Substitutions in a minibinder against Fervidobacterium nodosum acylphosphatase

The target was acylphosphatase from Fervidobacterium nodosum: MLEVWKKWNVRGVVQGVGFRHFVKNVARAIGVRGYVKNEDDGSVTIVAGGNDEQIKELFRRIMEGNGWSYISDYDEIDLPKQEYKDFHVEF

The starting minibinder was: QSALERRFARSTEPEVRRRVRRLERVVAQREKTLEVILAKIPRVREALRSGAPGEERNRRELARLERADVLLEGQLAQKRYELAVARRVLRRFQ

Here is the predicted structure of the unmutated complex.
């Protein structure tokens, strides 16, 4: 009902720096559902579902990064409701 | 490297061609990111040298950019090497 689903594609120093595990850990701590995946072009895709406040908090945390990641650019689109029950790293 | 070249050489031409395309995209993305980082570093250094407000924040940002530059240069060197090998293997199918 008050669920928001977003897809982000983030670019920068985002692969090989522990970023996917960082995103997973933050998402799980907030209660956000979805997944994070490395893309073949060096970017990372994040699909995230939760209430508006959860989604905003997740985005803030991923843009701050884990001390090693650096996001230079990103895209965001709205998604229809997805059927993820938890948050996982997808391959 | 010889081991990397042997791994690619055991693949079909379409597989090697797909690998080359993938590596080209990764290298391009890394090069764009490096351009952004290298453009930001002198601006942050100038803010620190000129005594602009937010000295602590600017010092942290500079450290972050410099770490990213080092990591990215290493990643880019590795990917460029992989691309060069994959391209050499692809030429052998022609």
């Amino acid at each position: 009902m008050l669920e928001v689903w977003k897809k982000w594609n983030v670019r920068g120093v985002v692969q090989g720096v522990g970023f996917r595990h960082f995103v997973k850990n933050v998402a799980r701590a907030i209660g956000v559902r979805g997944y994070v995946k490395n893309e073949d072009d060096g970017s990372v895709t994040i699909v995230a579902g939760g209430n508006d406040e959860q989604i905003k908090e997740l985005f803030r945390r991923i843009m701050e990064g884990n001390g090693w990641s650096y996001i230079s650019d990103y895209d965001e689109i709205d998604l229809p409701k997805q059927e993820y029950k938890d948050f996982h790293v997808e391959f | 490297q010889s081991a990397l070249e042997r791994r690619f050489a055991r693949s079909t031409e379409p597989e090697v061609r797909r690998r080359v395309r993938r590596l080209e995209r990764v290298v391009a993305q890394r090069e764009k990111t490096l351009e952004v980082i290298l453009a930001k570093i002198p601006r942050v250094r100038e803010a620190l040298r000129s005594g602009a407000p937010g000295e602590e924040r600017n010092r942290r940002e500079l450290a972050r950019l410099e770490r990213a530059d080092v990591l990215l240069e290493g990643q880019l060197a590795q990917k460029r090497y992989e691309l060069a090998v994959a391209r050499r293997v692809l030429r052998r199918f022609q």

All structures and binding effects described here were computed, and none was measured.

Trial 1 made T33I in binder helix 2, where threonine lay against the target's loop residue G12. The substitution weakened predicted binding and was dropped. The variant could not be placed reliably on the target, perhaps because isoleucine was too bulky and nonpolar for a spot so near the target backbone.

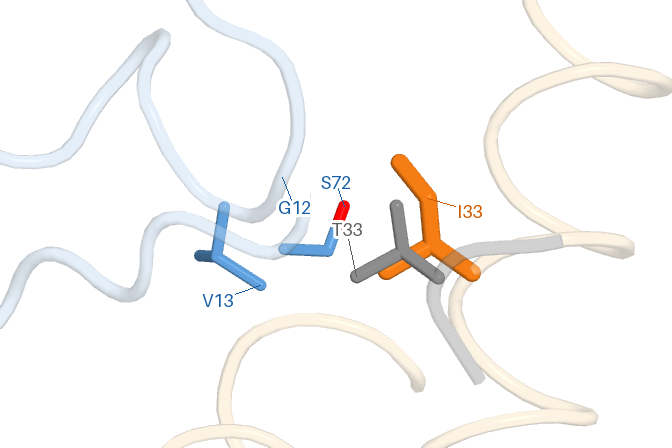
T33I beside target G12, V13 and S72, with the old side chain gray, the new one orange and target residues blue. Each close-up shows one of several predicted models, with close polar atoms joined by dashes; the text goes by what most predictions agree on, which may be fewer bonds.

Trial 2 tried T33S, replacing the same threonine next to target G12. Binding to the target rose sharply, per the model. Serine hydrogen-bonded to the target's G12 backbone and to S72, probably because removing a methyl group let the hydroxyl settle between them. Binder E61, R64 and L71 gained contacts with target Y70, M63 and V13 respectively, while binder Q29 lost its bond to G12. This variant became the parent sequence.

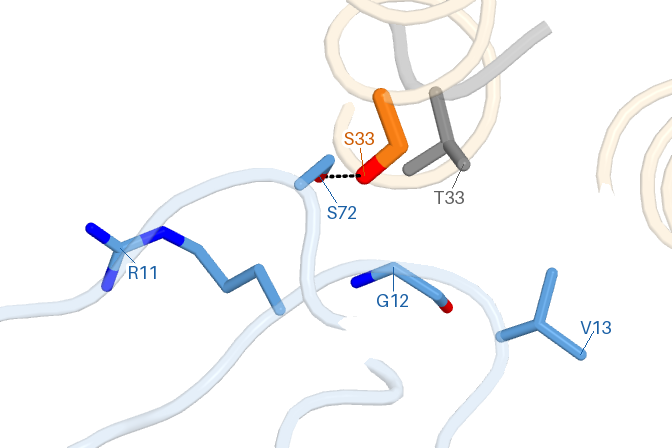
T33S with target R11, G12, V13 and S72.

Trial 3 combined R25K/K40G/L71D. In helix 2, R25 had touched target D41 and K40 had hydrogen-bonded to target Y70, while L71 in helix 3 had rested on target V13 and W68. The variant was predicted to bind far less tightly than the parent sequence, which was kept. No dependable complex emerged. A charge against nonpolar side chains and a glycine within a helix were both plausible causes, but neither was tested alone.

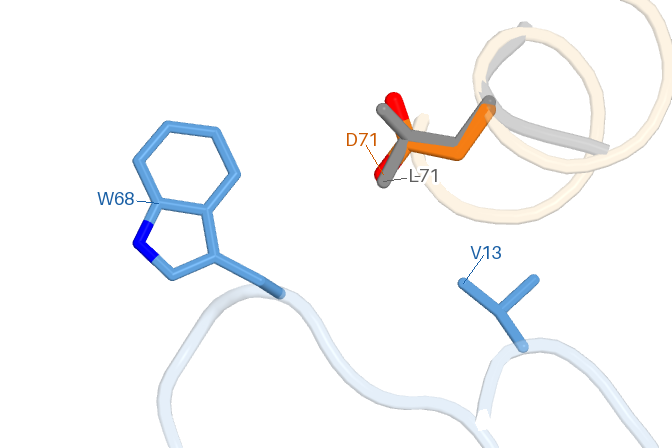
L71D near target V13 and W68, with the variant laid onto the earlier design's pose.

Trial 4 made Q29D/R64F/L65I. Binder Q29 had touched target R11, and R64 and L65 in helix 3 had lain against target Y70, with R64 also bonding to the target's M63 backbone. In this variant, modelled recognition of the target was much poorer, and it was set aside. Its position on the target was uncertain. Phenylalanine's inability to replace arginine's hydrogen bond may have contributed, though the three effects could not be separated.

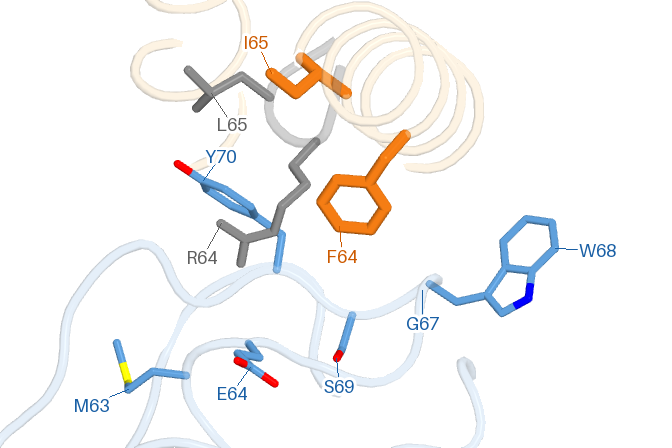
R64F and L65I with target M63, E64, W68 and Y70.

Trial 5 made V26Y in helix 2, where valine met the target's loop residue D41. The short version was likely worse binding in the model, so valine stayed. Tyrosine reached target D41 and G42, and binder R30 gained contacts with target G12 and G42, but binder R64 lost its bond to target M63. The larger ring may have shifted the binder at the expense of helix 3.

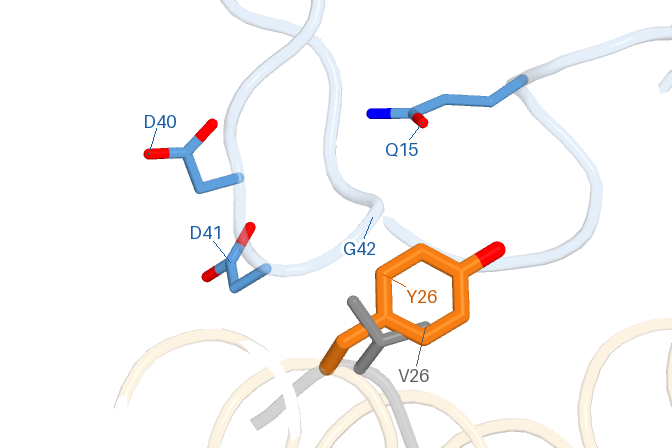
V26Y with target Q15, D40, D41 and G42.

Trial 6 combined R25V/E61D/L65Y. Binder R25 had touched target D41, while E61 had hydrogen-bonded to target Y70 and L65 had leaned on it. When these substitutions were introduced, the predicted complex was much weaker, and none was kept. With no reliable structure, one untested explanation was that a shorter acid and a bulkier neighbour spoiled the fit around Y70.

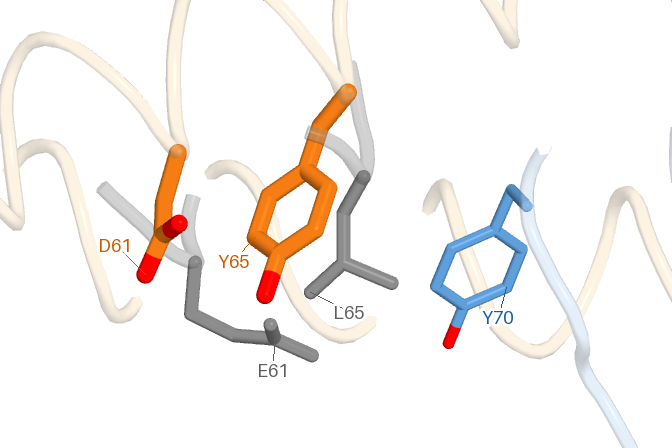
L65Y and E61D around target Y70.

Trial 7 made A68Y in helix 3, where alanine sat against target Y70. It greatly weakened predicted binding and was discarded. The model found no convincing placement, suggesting that a space suited to a methyl group could not hold an aromatic ring.

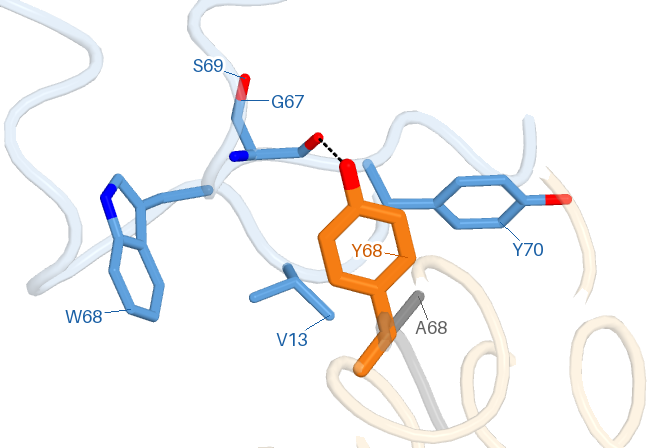
A68Y with target V13, G67, W68, S69 and Y70.

Trial 8 tried V36I in helix 2, where valine touched the target's strand residue S72. Binding rose, according to the model. Isoleucine kept that contact and extended to target D73, while binder Q29 picked up target S43. The extra carbon probably covered more of the strand without crowding it. V36I joined T33S in the parent sequence.

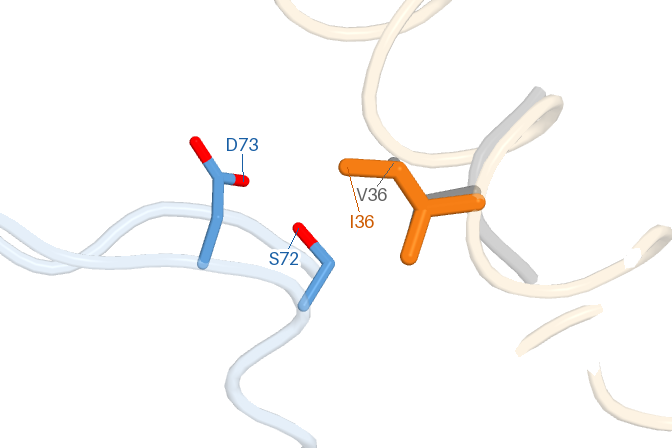
V36I with target S72 and D73.

Trial 9 made S33Q, replacing the serine that bridged the target's G12 backbone and S72. The computed complex was far less tight than that of the parent sequence, so serine stayed. Glutamine still bonded to S72 and lay against target R11 and G12, but the backbone hydrogen bond was gone. Binder Q29 also lost its bond to target D41, and I36 its contact with target D73, as though the longer side chain had pushed helix 2 away.

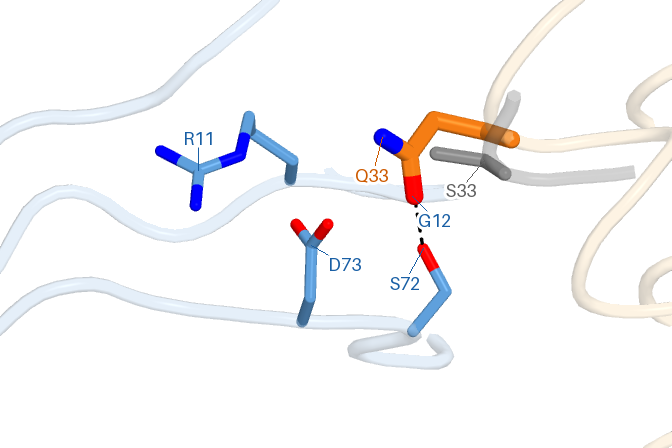
S33Q with target R11, G12, S72 and D73.

Trial 10 combined R30Y/K40R/L71I. Binder R30 had only grazed target Q15 and G42, K40 had bonded to target Y70, and L71 had touched target V13 and W68. Predicted recognition of the target was better, and all three entered the parent sequence. Y30 remained peripheral and I71 touched only V13, while R40 kept the Y70 bond and added one to the target's S72 backbone. Arginine's longer reach and additional donors may explain the gain, although K40R was never tested alone.

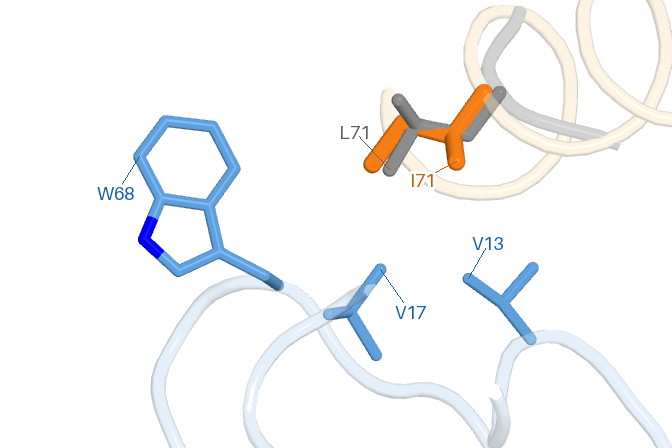
L71I with target V13, V17 and W68.

Trial 11 made Q29T/Y30N/E73R. Binder Q29 had touched target R11 and D41 and bonded to the D41 backbone, Y30 had brushed target Q15 and G42, and E73 had made no lasting contact. In short, the prediction was likely no change, and the parent sequence stood. Threonine preserved the R11 contact and the backbone bond, while N30 and R73 had no steady partners, suggesting that those two positions contributed little.

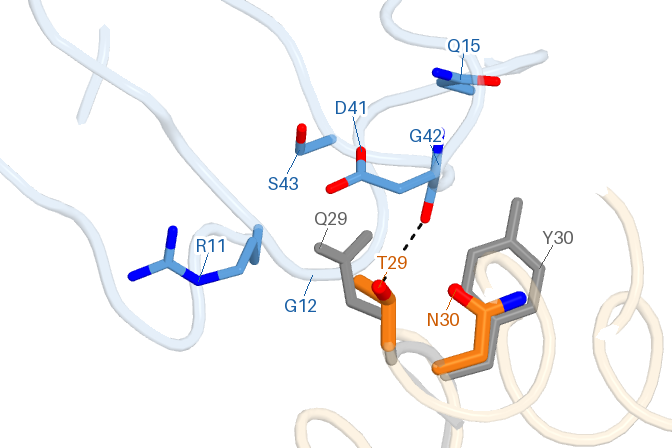
Q29T and Y30N with target R11, Q15, D41 and G42.

Trial 12 made E61Y in helix 3, where glutamate hydrogen-bonded to target Y70. With tyrosine introduced, the modelled complex was essentially no different in strength, and glutamate was retained. Y61 both bonded to Y70 and lay against it, so a negative charge seemed unnecessary here.

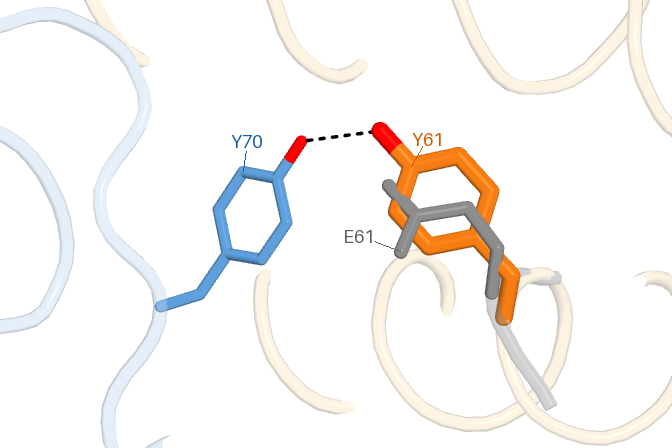
E61Y beside target Y70.

Trial 13 made R22K in helix 2, where arginine rested against the target's loop residue D40. It had no appreciable effect on predicted binding and was not carried forward. Lysine kept the contact and formed a salt bridge with D40, suggesting that either positive side chain suited this acid.

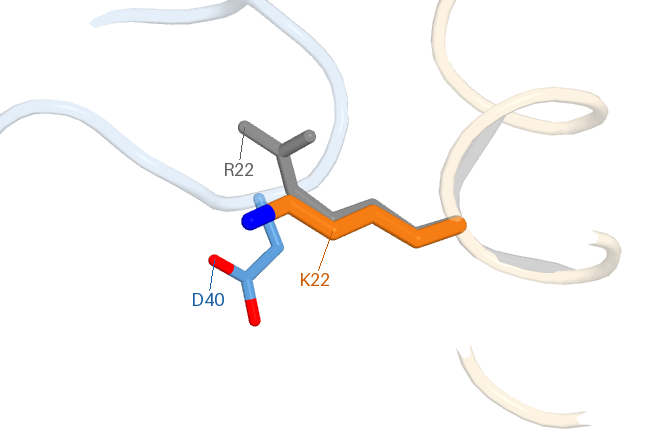
R22K beside target D40.

Trial 14 tried Q29S/S33Q/E61F. Binder Q29 had engaged target R11 and D41, S33 had bonded to target G12 and S72, and E61 to target Y70. Binding dropped, per the model, and the parent sequence was kept. S29 scarcely reached its partners, Q33 again lacked the G12 backbone bond, and F61 touched Y70 without a hydrogen bond. Binder Y30 gained contact with target G42, while L72 lost target V13. The missing hydrogen bonds probably mattered, though their shares were unresolved.

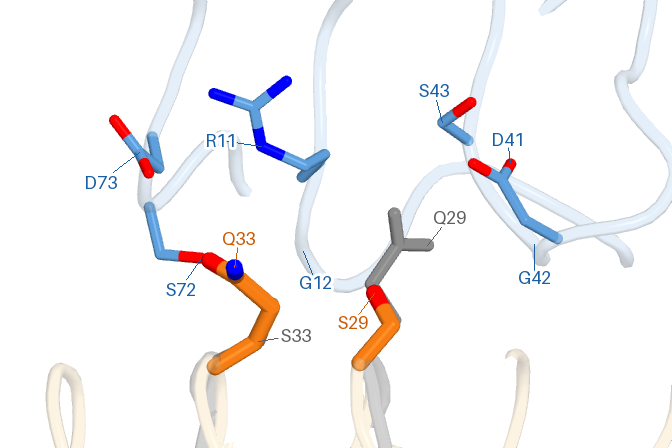
S33Q and Q29S with target R11, G12, D41 and S72.

Trial 15 made I37W in helix 2, where isoleucine lay against target Y70. The variant was expected to bind far less tightly than the parent sequence and was dropped. Tryptophan touched target V13, Y70 and S72, but binder R64 lost its bond to target M63 and R67 its contact with target W68. The large ring probably displaced helix 3 from its partners.

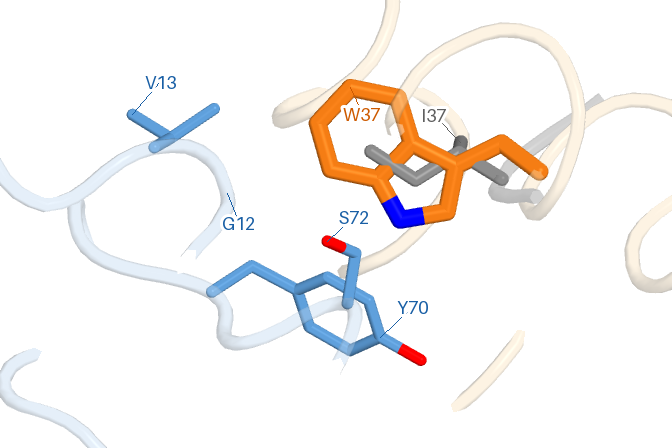
I37W with target G12, V13, Y70 and S72.

Trial 16 made I71L, returning leucine to the helix 3 position where isoleucine touched target V13. Predicted recognition of the target was intact but no better, so isoleucine stayed. Leucine touched both V13 and W68 on the target, while binder Q29 lost its bond to target D41. The two isomers seemed interchangeable, making L71I an unlikely source of the gain in trial 10.

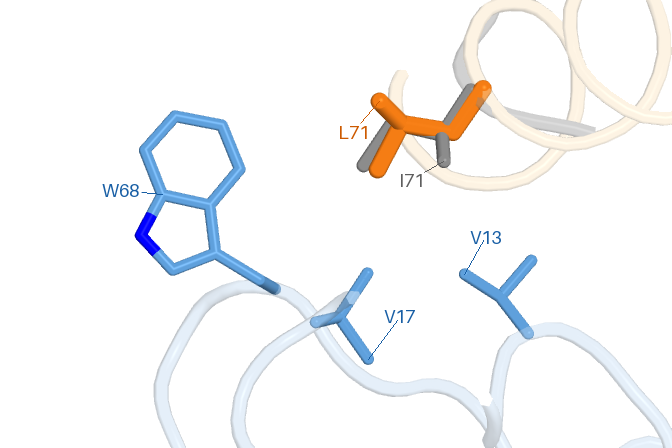
I71L with target V13, V17 and W68.

The best design carried R30Y/T33S/V36I/K40R/L71I, had a confidently modelled interface, and was predicted to bind far better than the start: QSALERRFARSTEPEVRRRVRRLERVVAQYEKSLEIILARIPRVREALRSGAPGEERNRRELARLERADVILEGQLAQKRYELAVARRVLRRFQ

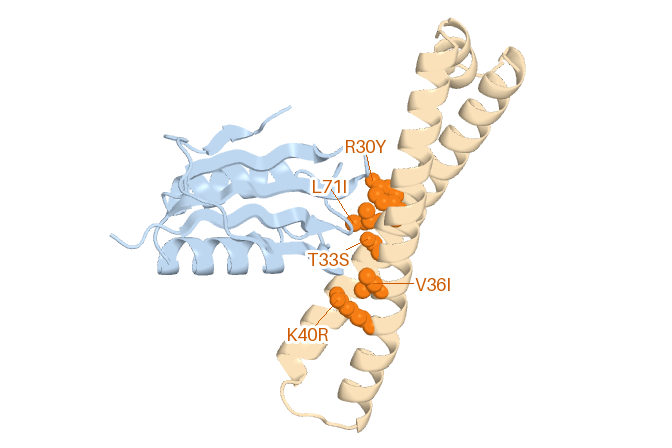
The whole final complex, with the target pale blue, the binder pale orange and side chains that differ from the start as orange spheres.

Overall, the predictions favored two binder helices fitted closely around target Y70 and the G12–V13 loop. Serine was the best residue tried at binder position 33, where it bonded to both target G12 and S72. Isoleucine was favored at 36, along the target strand, and arginine at 40 belonged to a favorable combination. Binder I37, L65 and A68 supplied compact nonpolar surfaces around target Y70, and R40 and E61 hydrogen-bonded to it, with tyrosine serving about as well at 61. Leucine or isoleucine at 71, together with binder L72, covered target V13. Binder Q29, R64, R67 and Q75 offered polar groups to the target backbone, and either arginine or lysine at 22 suited target D40.

The predictions disfavored side chains larger than serine at binder position 33 and large aromatics at 26, 37 and 68, even where these added contacts. Glycine at 40, aspartate at 71 and replacements at 64 or 65 also appeared in poorly ranked variants, but only alongside other substitutions, so the case against each was less certain.